# Side-chain replacements in a minibinder against a HicB-like antitoxin

The target was a bacterial HicB-like antitoxin of toxin-antitoxin system domain-containing protein.

Target sequence: MRYPVVLHKDIDSDFGIAAPDIPGCFSAGSTVDEAINNLREAIDCHLELLAEDGNLAPPASTVDLHISDPDYDNGIWAYVDIDVTPYLGKSEKVNVSLPALLIKQIDGLVSDGKAKSRSAYLAESAVINISTG

Starting binder sequence: SEEEEVAEQARKFLEALVEYLVEEEGMEEEEAEEYVEYLGRMASRGLRIAVRQDPKMATRTLLKHHGRFVRRRRAAR

The two are predicted to dock like this:
């Protein structure tokens, strides 16, 4: 899942960084790259805590939704990719029947490197629809 | 003054963090104050945004992520 992140640096500070879609998640770093790497770790910690509480990862939005919010004025925007599947609980094997064309399309995405696996694609698709629904 | 309210929330968050590190993590008071002063120097809009959004989750995530790092540095001395 791709989360927008915003960095700010004041004269007397390092780069502070926050994820607007993940309330309460922040970090910092002396460089932009360090701040981003530290925030990725903070997001992983945050999502693990949410999972322990029985909560899904928050849905990701885009910079467009936040750009006019004065809280983020003069910010540097980036996106971070987070694999949220570890925060969905343990995998269980289930038997399902899916339309053959849909399976072929999903397997094509896996073959093209656009999805990690059939199971990962299905799980992420479900998270997105549950979180937006 | 919305900025003053957010700055006050961030200050209270950092004060509570010192108390937590000393009482719950067993950190020496001077070390906890140095760590929180470091965070306060980094306390820019990122910290203020997070504390305004959800101060409880900000506390929990920070402690999970950064508290382990501070304890490891202390143990390495």
């Amino acid at each position: 899942m791709r989360y927008p992140v915003v960095l700010h640096k004041d004269i007397d500070s390092d780069f502070g960084i926050a994820a607007p879609d993940i309330p309460g998640c922040f970090s910092a770093g002396s460089t932009v790259d360090e701040a981003i790497n530290n925030l990725r770790e903070a997001i992983d910690c945050h999502l693990e805590l949410l999972a322990e509480d029985g909560n899904l990862a928050p849905p990701a939005s885009t910079v467009d939704l936040h750009i006019s919010d004065p809280d983020y004025d003069n910010g540097i925007w980036a996106y971070v990719d987070i694999d949220v599947t570890p925060y969905l609980g343990k995998s269980e094997k289930v038997n399902v029947s899916l339309p053959a064309l849909l399976i072929k399309q999903i397997d094509g995405l896996v073959s093209d490197g656009k999805a990690k696996s059939r199971s990962a694609y299905l799980a992420e698709s479900a998270v997105i629809n549950i979180s937006t629904g | 003054s919305e900025e003053e309210e957010v700055a006050e929330q961030a200050r209270k968050f950092l004060e509570a963090l010192v108390e937590y590190l000393v009482e719950e993590e067993g950190m020496e008071e001077e070390e906890a104050e140095e760590y929180v002063e470091y965070l306060g120097r980094m306390a820019s809009r990122g910290l203020r945004i997070a504390v305004r959004q959800d101060p409880k989750m900000a506390t929990r995530t920070l402690l999970k992520h950064h508290g382990r790092f501070v304890r490891r540095r202390r143990a390495a001395r």

None of these binders was made or assayed, and all structures and effects on binding are computed predictions.

## D54S

Binder residue D54, in the loop between helices 3 and 4, lay against target P23. Its replacement with serine was predicted to be neutral, and the starting design was kept. Serine still touched P23, suggesting that this contact did not need a negative charge. Elsewhere, binder H65 gained a hydrogen bond to target S27, and binder T61 lost contact with target A42.

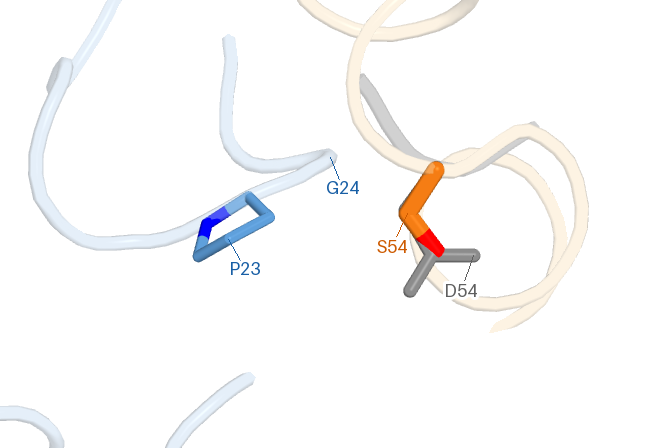
D54S beside target P23 and G24, with the old side chain in gray, the new one in orange and target residues in blue. Dashes in these pictures mark polar contacts in a single prediction; the text follows the consensus of the predictions, so the two can differ.

## F13L

F13, in binder helix 1, had no consistent contact with the target. Predicted affinity increased with leucine, and this variant became the best design so far. L13 made no stable contact either, although binder R68 now reached target C45. The other shifts matched those of the neutral D54S variant, so the contacts did not clearly explain the gain.

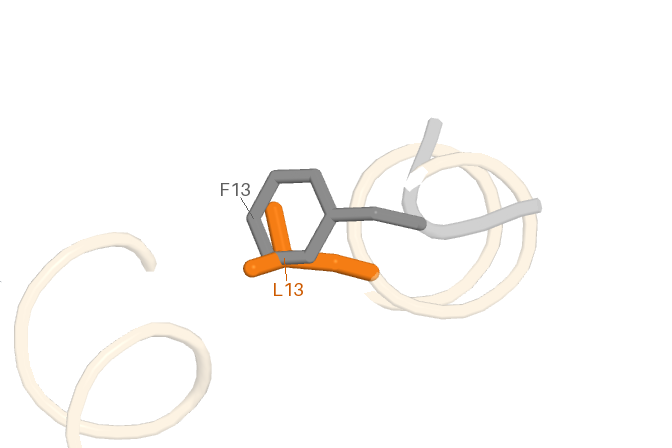
F13L, with no target residue near enough to be drawn.

## Q53N

Q53, in binder helix 3, touched target P23 and hydrogen-bonded to the backbone of P20 and G24. Asparagine was predicted to be strongly deleterious and was not kept. The complex could not be modelled reliably. Asparagine carries the same amide on a shorter side chain, so it may have fallen short of the target loop.

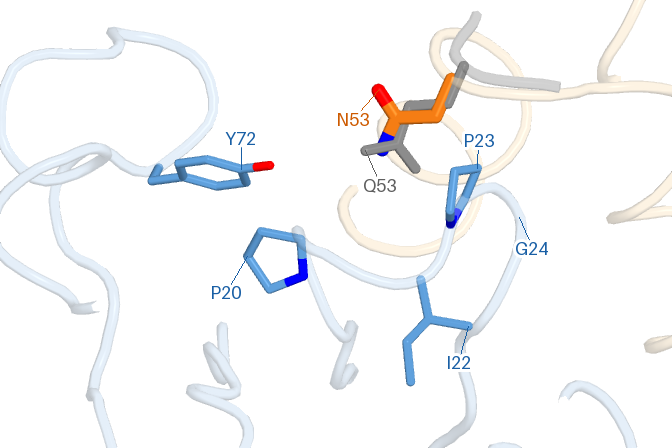
Q53N with target P20, I22, P23, G24 and Y72.

## D54G/T61I/R68G

Binder D54 touched target P23. In helix 4, T61 contacted and hydrogen-bonded to target H46, while R68 lay against target E41 and C45 and formed a salt bridge with E48. Predicted affinity decreased sharply, and the variant was dropped. No dependable binding geometry emerged. Isoleucine lacks the threonine hydroxyl, and glycine removes charge and can loosen a helix, but these possible costs could not be separated.

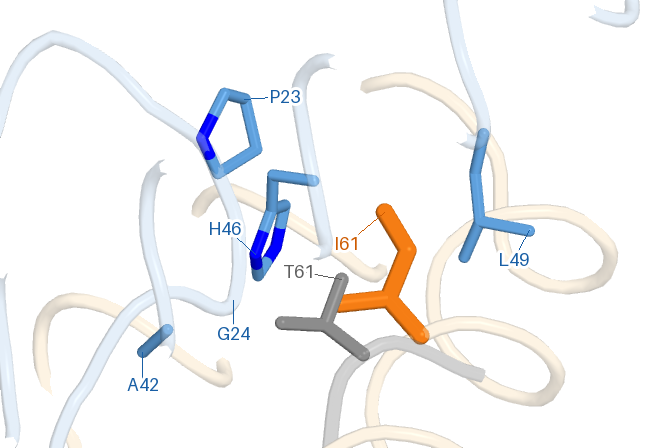
T61I with target P23, G24, A42, H46 and L49.

## L47F

L47, in binder helix 3, rested against target F26. The phenylalanine variant underperformed the best design so far in silico, so leucine stayed. F47 still met F26, and binder M42 gained a contact with target S13. The contacts offered no clear cause, though a rigid ring may have fitted this space less well than leucine.

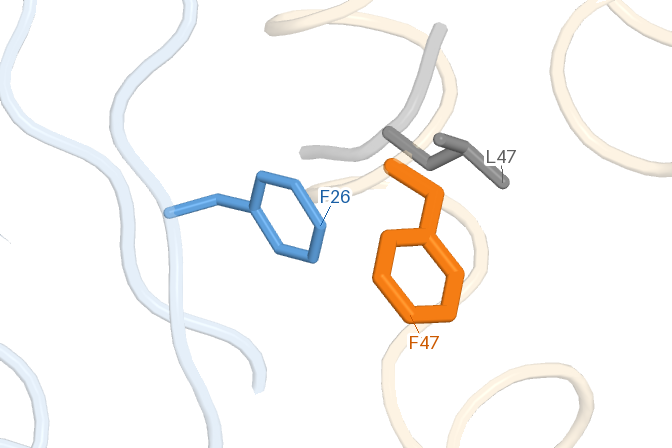
L47F next to target F26.

## M57S/K64Y/H65W

These replacements all fell in binder helix 4. M57 touched target H46 and L50; K64 lay along target C45, E48 and L49, forming a salt bridge with E48; and H65 contacted target N38, E41 and A42 and hydrogen-bonded to S27. The combination was predicted to be very harmful and was discarded.

S57 now touched target G24, Y64 met target E41 and C45, and W65 lay against target S27. The lysine's salt bridge was gone, as were hydrogen bonds from binder Y38 and R45. Such widespread changes suggested a shifted binder, perhaps displaced by the larger rings.

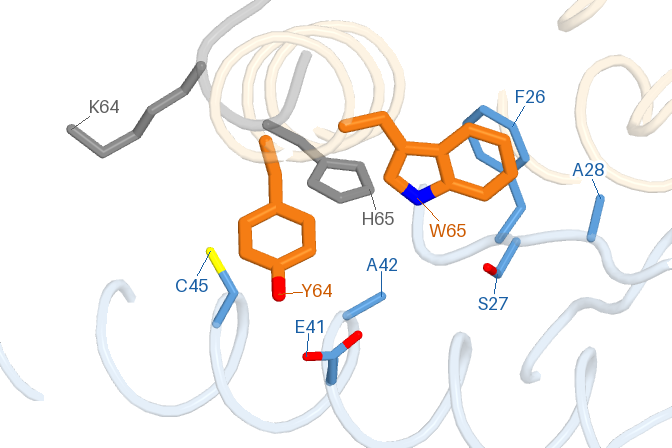
H65W and K64Y near target F26, S27, A28, E41, A42 and C45, with the old binder superimposed on the new pose.

## F69K

F69, further along binder helix 4, only grazed target N38 and E41. Predicted affinity was much higher with lysine, which joined F13L in the best design so far. K69 hydrogen-bonded to target N38, while binder Q53 lost its bond to the backbone of target P20. A flexible, positively charged donor probably suited this polar, acidic patch better than a hydrophobic ring.

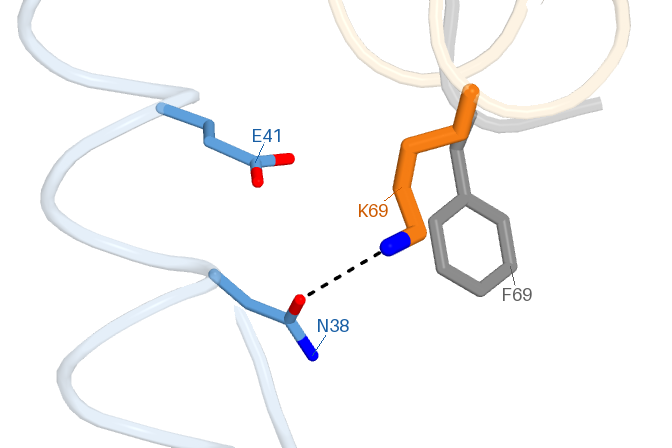
F69K alongside target N38 and E41.

## I49M/T61V/H65F

I49, in binder helix 3, touched target D71 and Y72. Binder T61 hydrogen-bonded to target H46, and binder H65 bonded to the backbone of target N38 while also contacting E41, A42 and C45. The variant was predicted to be deleterious and was not carried forward.

On the target, M49 retained Y72, V61 touched H46 and L49, and F65 retained N38, E41 and A42. Neither valine nor phenylalanine could supply the former hydrogen bonds, a plausible cost, although the methionine may also have contributed.

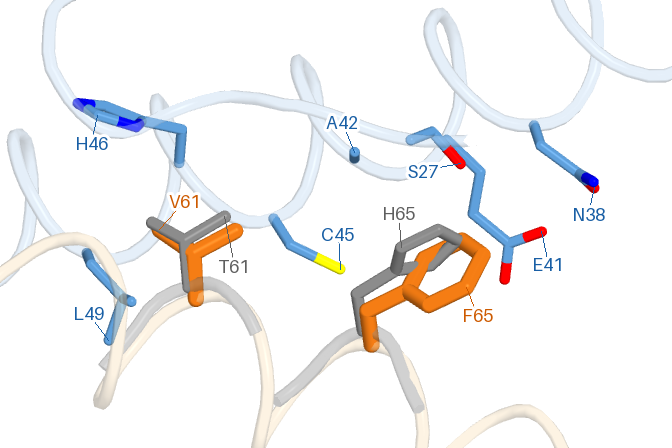
H65F and T61V with target S27, N38, E41, A42, C45, H46 and L49.

## H65P

Binder H65, which sat against target N38, E41, A42 and C45 and bonded to the N38 backbone, was next replaced alone. Proline lowered predicted affinity greatly, and histidine was retained. The binder could not be placed on the target with confidence. Proline lacks both the imidazole ring and a backbone amide hydrogen, so it probably distorted helix 4 as well as removing contacts.

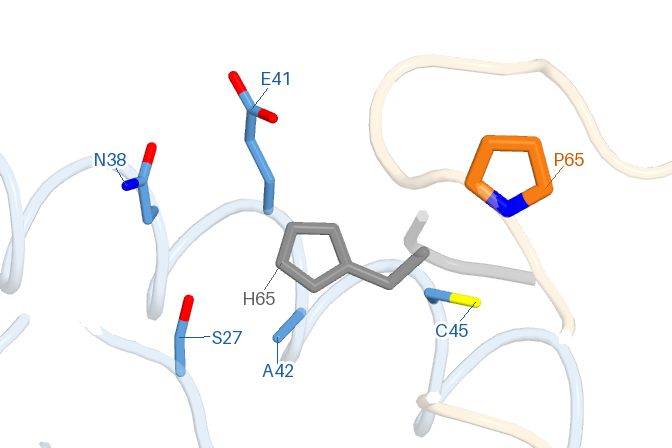
H65P amid target S27, N38, E41, A42 and C45.

## M42F/G46T/K64R

M42, in binder helix 2, contacted target D14 and A28, and G46, in helix 3, brushed target F26. Binder K64 paired with target E48 and lay along C45 and L49. This variant underperformed in silico and was set aside.

F42 added target S13, T46 reached target G16, I17 and F26, and R64 formed salt bridges with target E48 and E52. Binder H65 switched its hydrogen bond from target N38 to E41. The added contacts did not account for the decline, which may have reflected crowding by larger side chains.

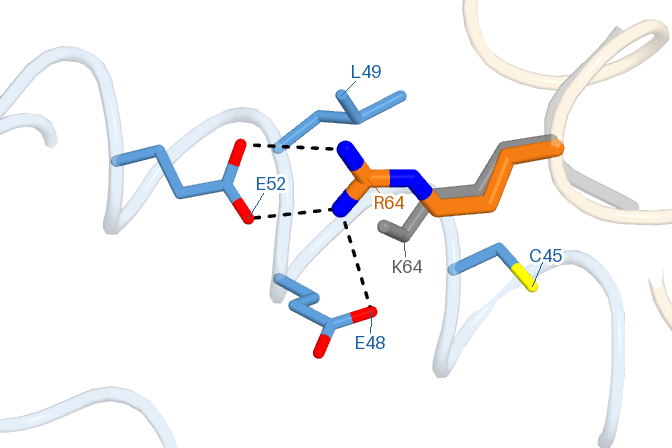
K64R with target C45, E48, L49 and E52.

## A50I

A50, in binder helix 3, sat against target G24 and F26. Isoleucine was predicted to be harmful, and alanine stayed. I50 kept those contacts and added target C25, while binder Q53 gained a hydrogen bond to target Y72. The helix probably approached the target too closely here to accommodate a branched side chain comfortably.

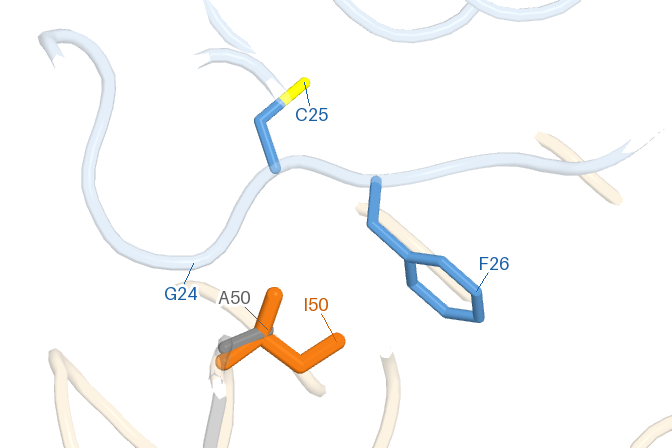
A50I beside target G24, C25 and F26.

## A43Y

A43, in binder helix 2, also touched target F26. Predicted affinity was lower with tyrosine, and the replacement was not kept. Y43 had no persistent target contact, and interactions shifted as far away as helix 4. The ring was probably too large for the space that alanine occupied beside F26.

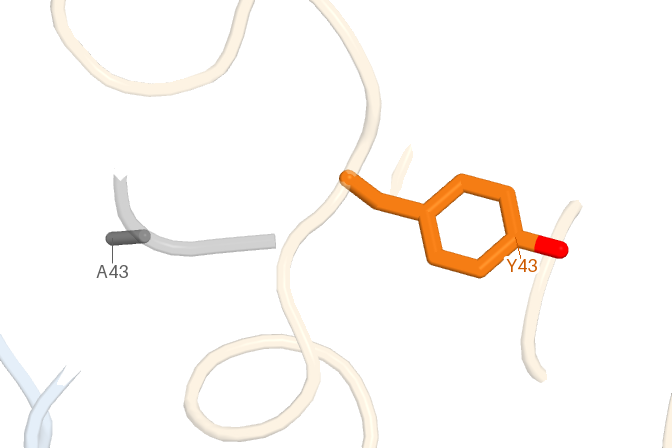
A43Y with the old binder overlaid on the new pose and no target residue close enough to show.

## M57R

Binder M57 lay against target H46 and L50. Predicted affinity decreased with arginine, leaving the best design so far unchanged. R57 kept the H46 contact and formed a salt bridge with target D53, but no longer touched L50. The charge pair apparently did not compensate for methionine's hydrophobic fit.

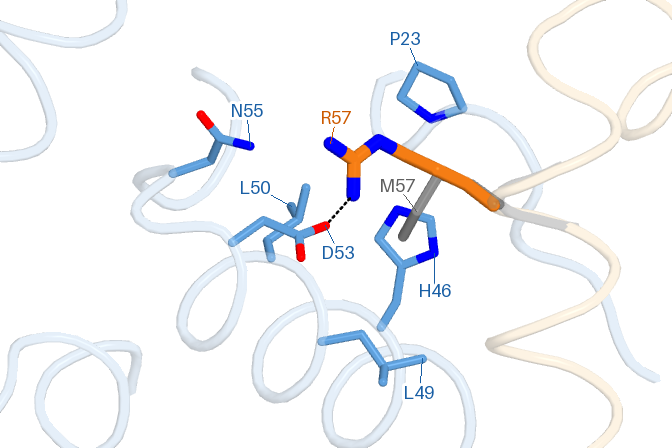
M57R with target P23, H46, L49, L50, D53 and N55.

## Y38F/A50G/R52L

Y38, in binder helix 2, hydrogen-bonded to target D14. In helix 3, A50 touched target G24 and F26, and R52 formed a salt bridge with target D71. The variant underperformed by a wide margin in silico and was dropped.

F38 touched target A28 in place of the hydrogen bond, G50 only skimmed target G24, C25 and F26, and L52 made no lasting contact. The missing salt bridge and a looser, more flexible helix at glycine were plausible causes, though neither was isolated.

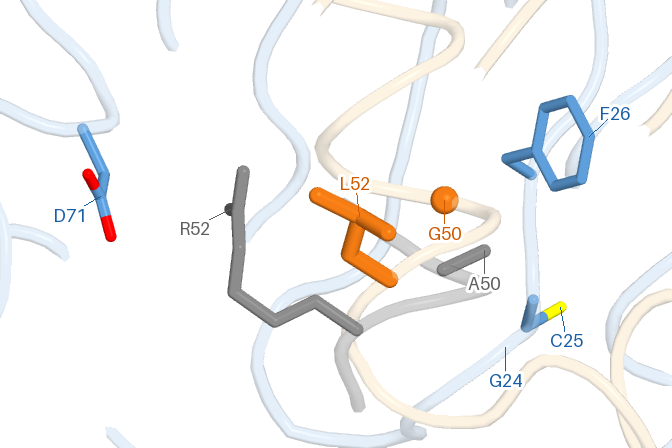
A50G and R52L with target G24, C25, F26 and D71.

## Y38I/L39E/Q53H

Binder Y38 bonded to target D14, and its neighbour L39 lightly touched target A28. Binder Q53 contacted target P23 and bonded to the G24 backbone. Together the replacements were predicted to be harmless, but offered no gain and were not adopted.

Neither I38 nor E39 engaged the target consistently, whereas H53 kept the P23 contact and hydrogen-bonded to target D71. Histidine may have preserved a polar link that the shorter asparagine could not, although opposing effects could also have cancelled.

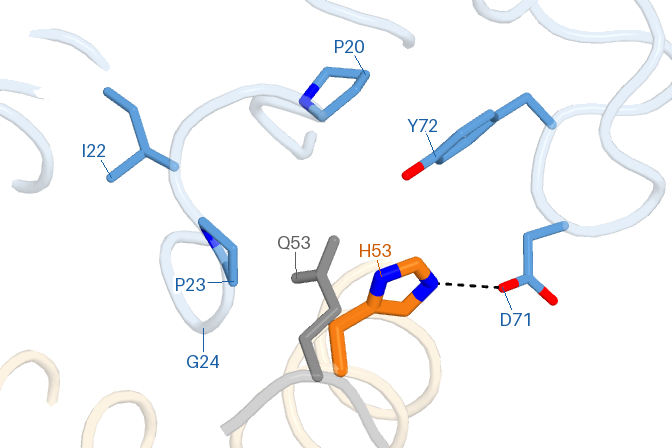
Q53H with target P20, I22, P23, G24, D71 and Y72.

## Y38E/L62A/R68S

Binder Y38 donated a hydrogen bond to target D14. In helix 4, L62 touched target F26, and R68 contacted target C45 and paired with E48. The combination was predicted to be beneficial, and all three replacements entered the best design so far.

E38 placed a negative charge near target D14, A62 still touched target F26, and S68 had no regular partner, none of which explained the gain. However, binder R41 gained a salt bridge with target D14 and a hydrogen bond to the D12 backbone, and binder L13 reached target F26. These indirect changes may have outweighed the losses, but no single replacement could be credited.

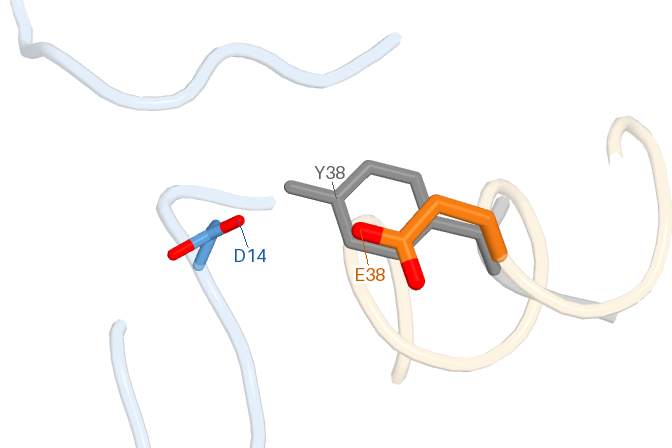
Y38E next to target D14.

## M42R/A50L/R52K

Binder M42 touched target D14, A28 and G29 and shared a backbone hydrogen bond with D14. Binder A50 met target G24 and F26, and binder R52 paired with target D71. Predicted affinity was far lower, and the variant was rejected.

R42 formed a salt bridge with target D14 as binder R41 lost its own. L50 additionally touched target P23 and C25, and K52 kept the D71 pairing. Binder R45 lost hydrogen bonds to the backbone of target P70 and D71. Crowding at position 50 would agree with A50I, but competition for D14 may also have mattered.

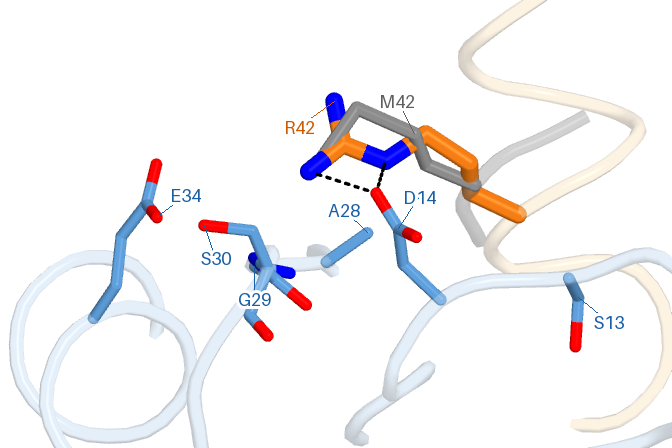
M42R with target S13, D14, A28, G29, S30 and E34.

## F13L/Y38E/L62A/R68S/F69K

The best design overall carried these five replacements and far outperformed the starting design in silico, with a confidently predicted interface.

Final binder sequence: SEEEEVAEQARKLLEALVEYLVEEEGMEEEEAEEYVEELGRMASRGLRIAVRQDPKMATRTALKHHGSKVRRRRAAR

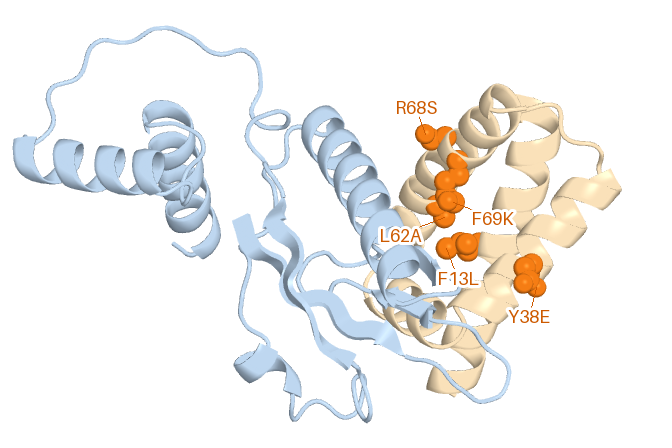
The final complex, with the target in pale blue, the binder in pale orange and side chains that differ from the start as orange spheres.

The predictions favored a close hydrophobic fit around target F26, supplied by binder L13, A43, L47, A50 and A62. Larger side chains at 43, 47 or 50 each lowered predicted affinity, and glycine at 50 appeared in a much poorer variant.

Along the target helix, they favored hydrophobic M57, hydrogen-bonding T61 and H65, and basic R60, K64 and R72 on the binder, the last three facing target D53, E48 and E41. Lysine at binder position 69, bonded to target N38, gave the largest predicted gain from a single replacement.

At the target loops, the favored binder placed R41 and M42 at target D14, I49 against target A18 and Y72, and R52 at target D71, with long polar side chains at 45 and 53 reaching the target backbone. Binder positions 38, 54 and 68 tolerated some change. The predictions argued against asparagine at 53, arginine at 57 and proline at 65, and less directly against aromatic replacements at 64 and 65. Extra contacts or salt bridges were no guarantee of higher predicted affinity when they came with extra bulk.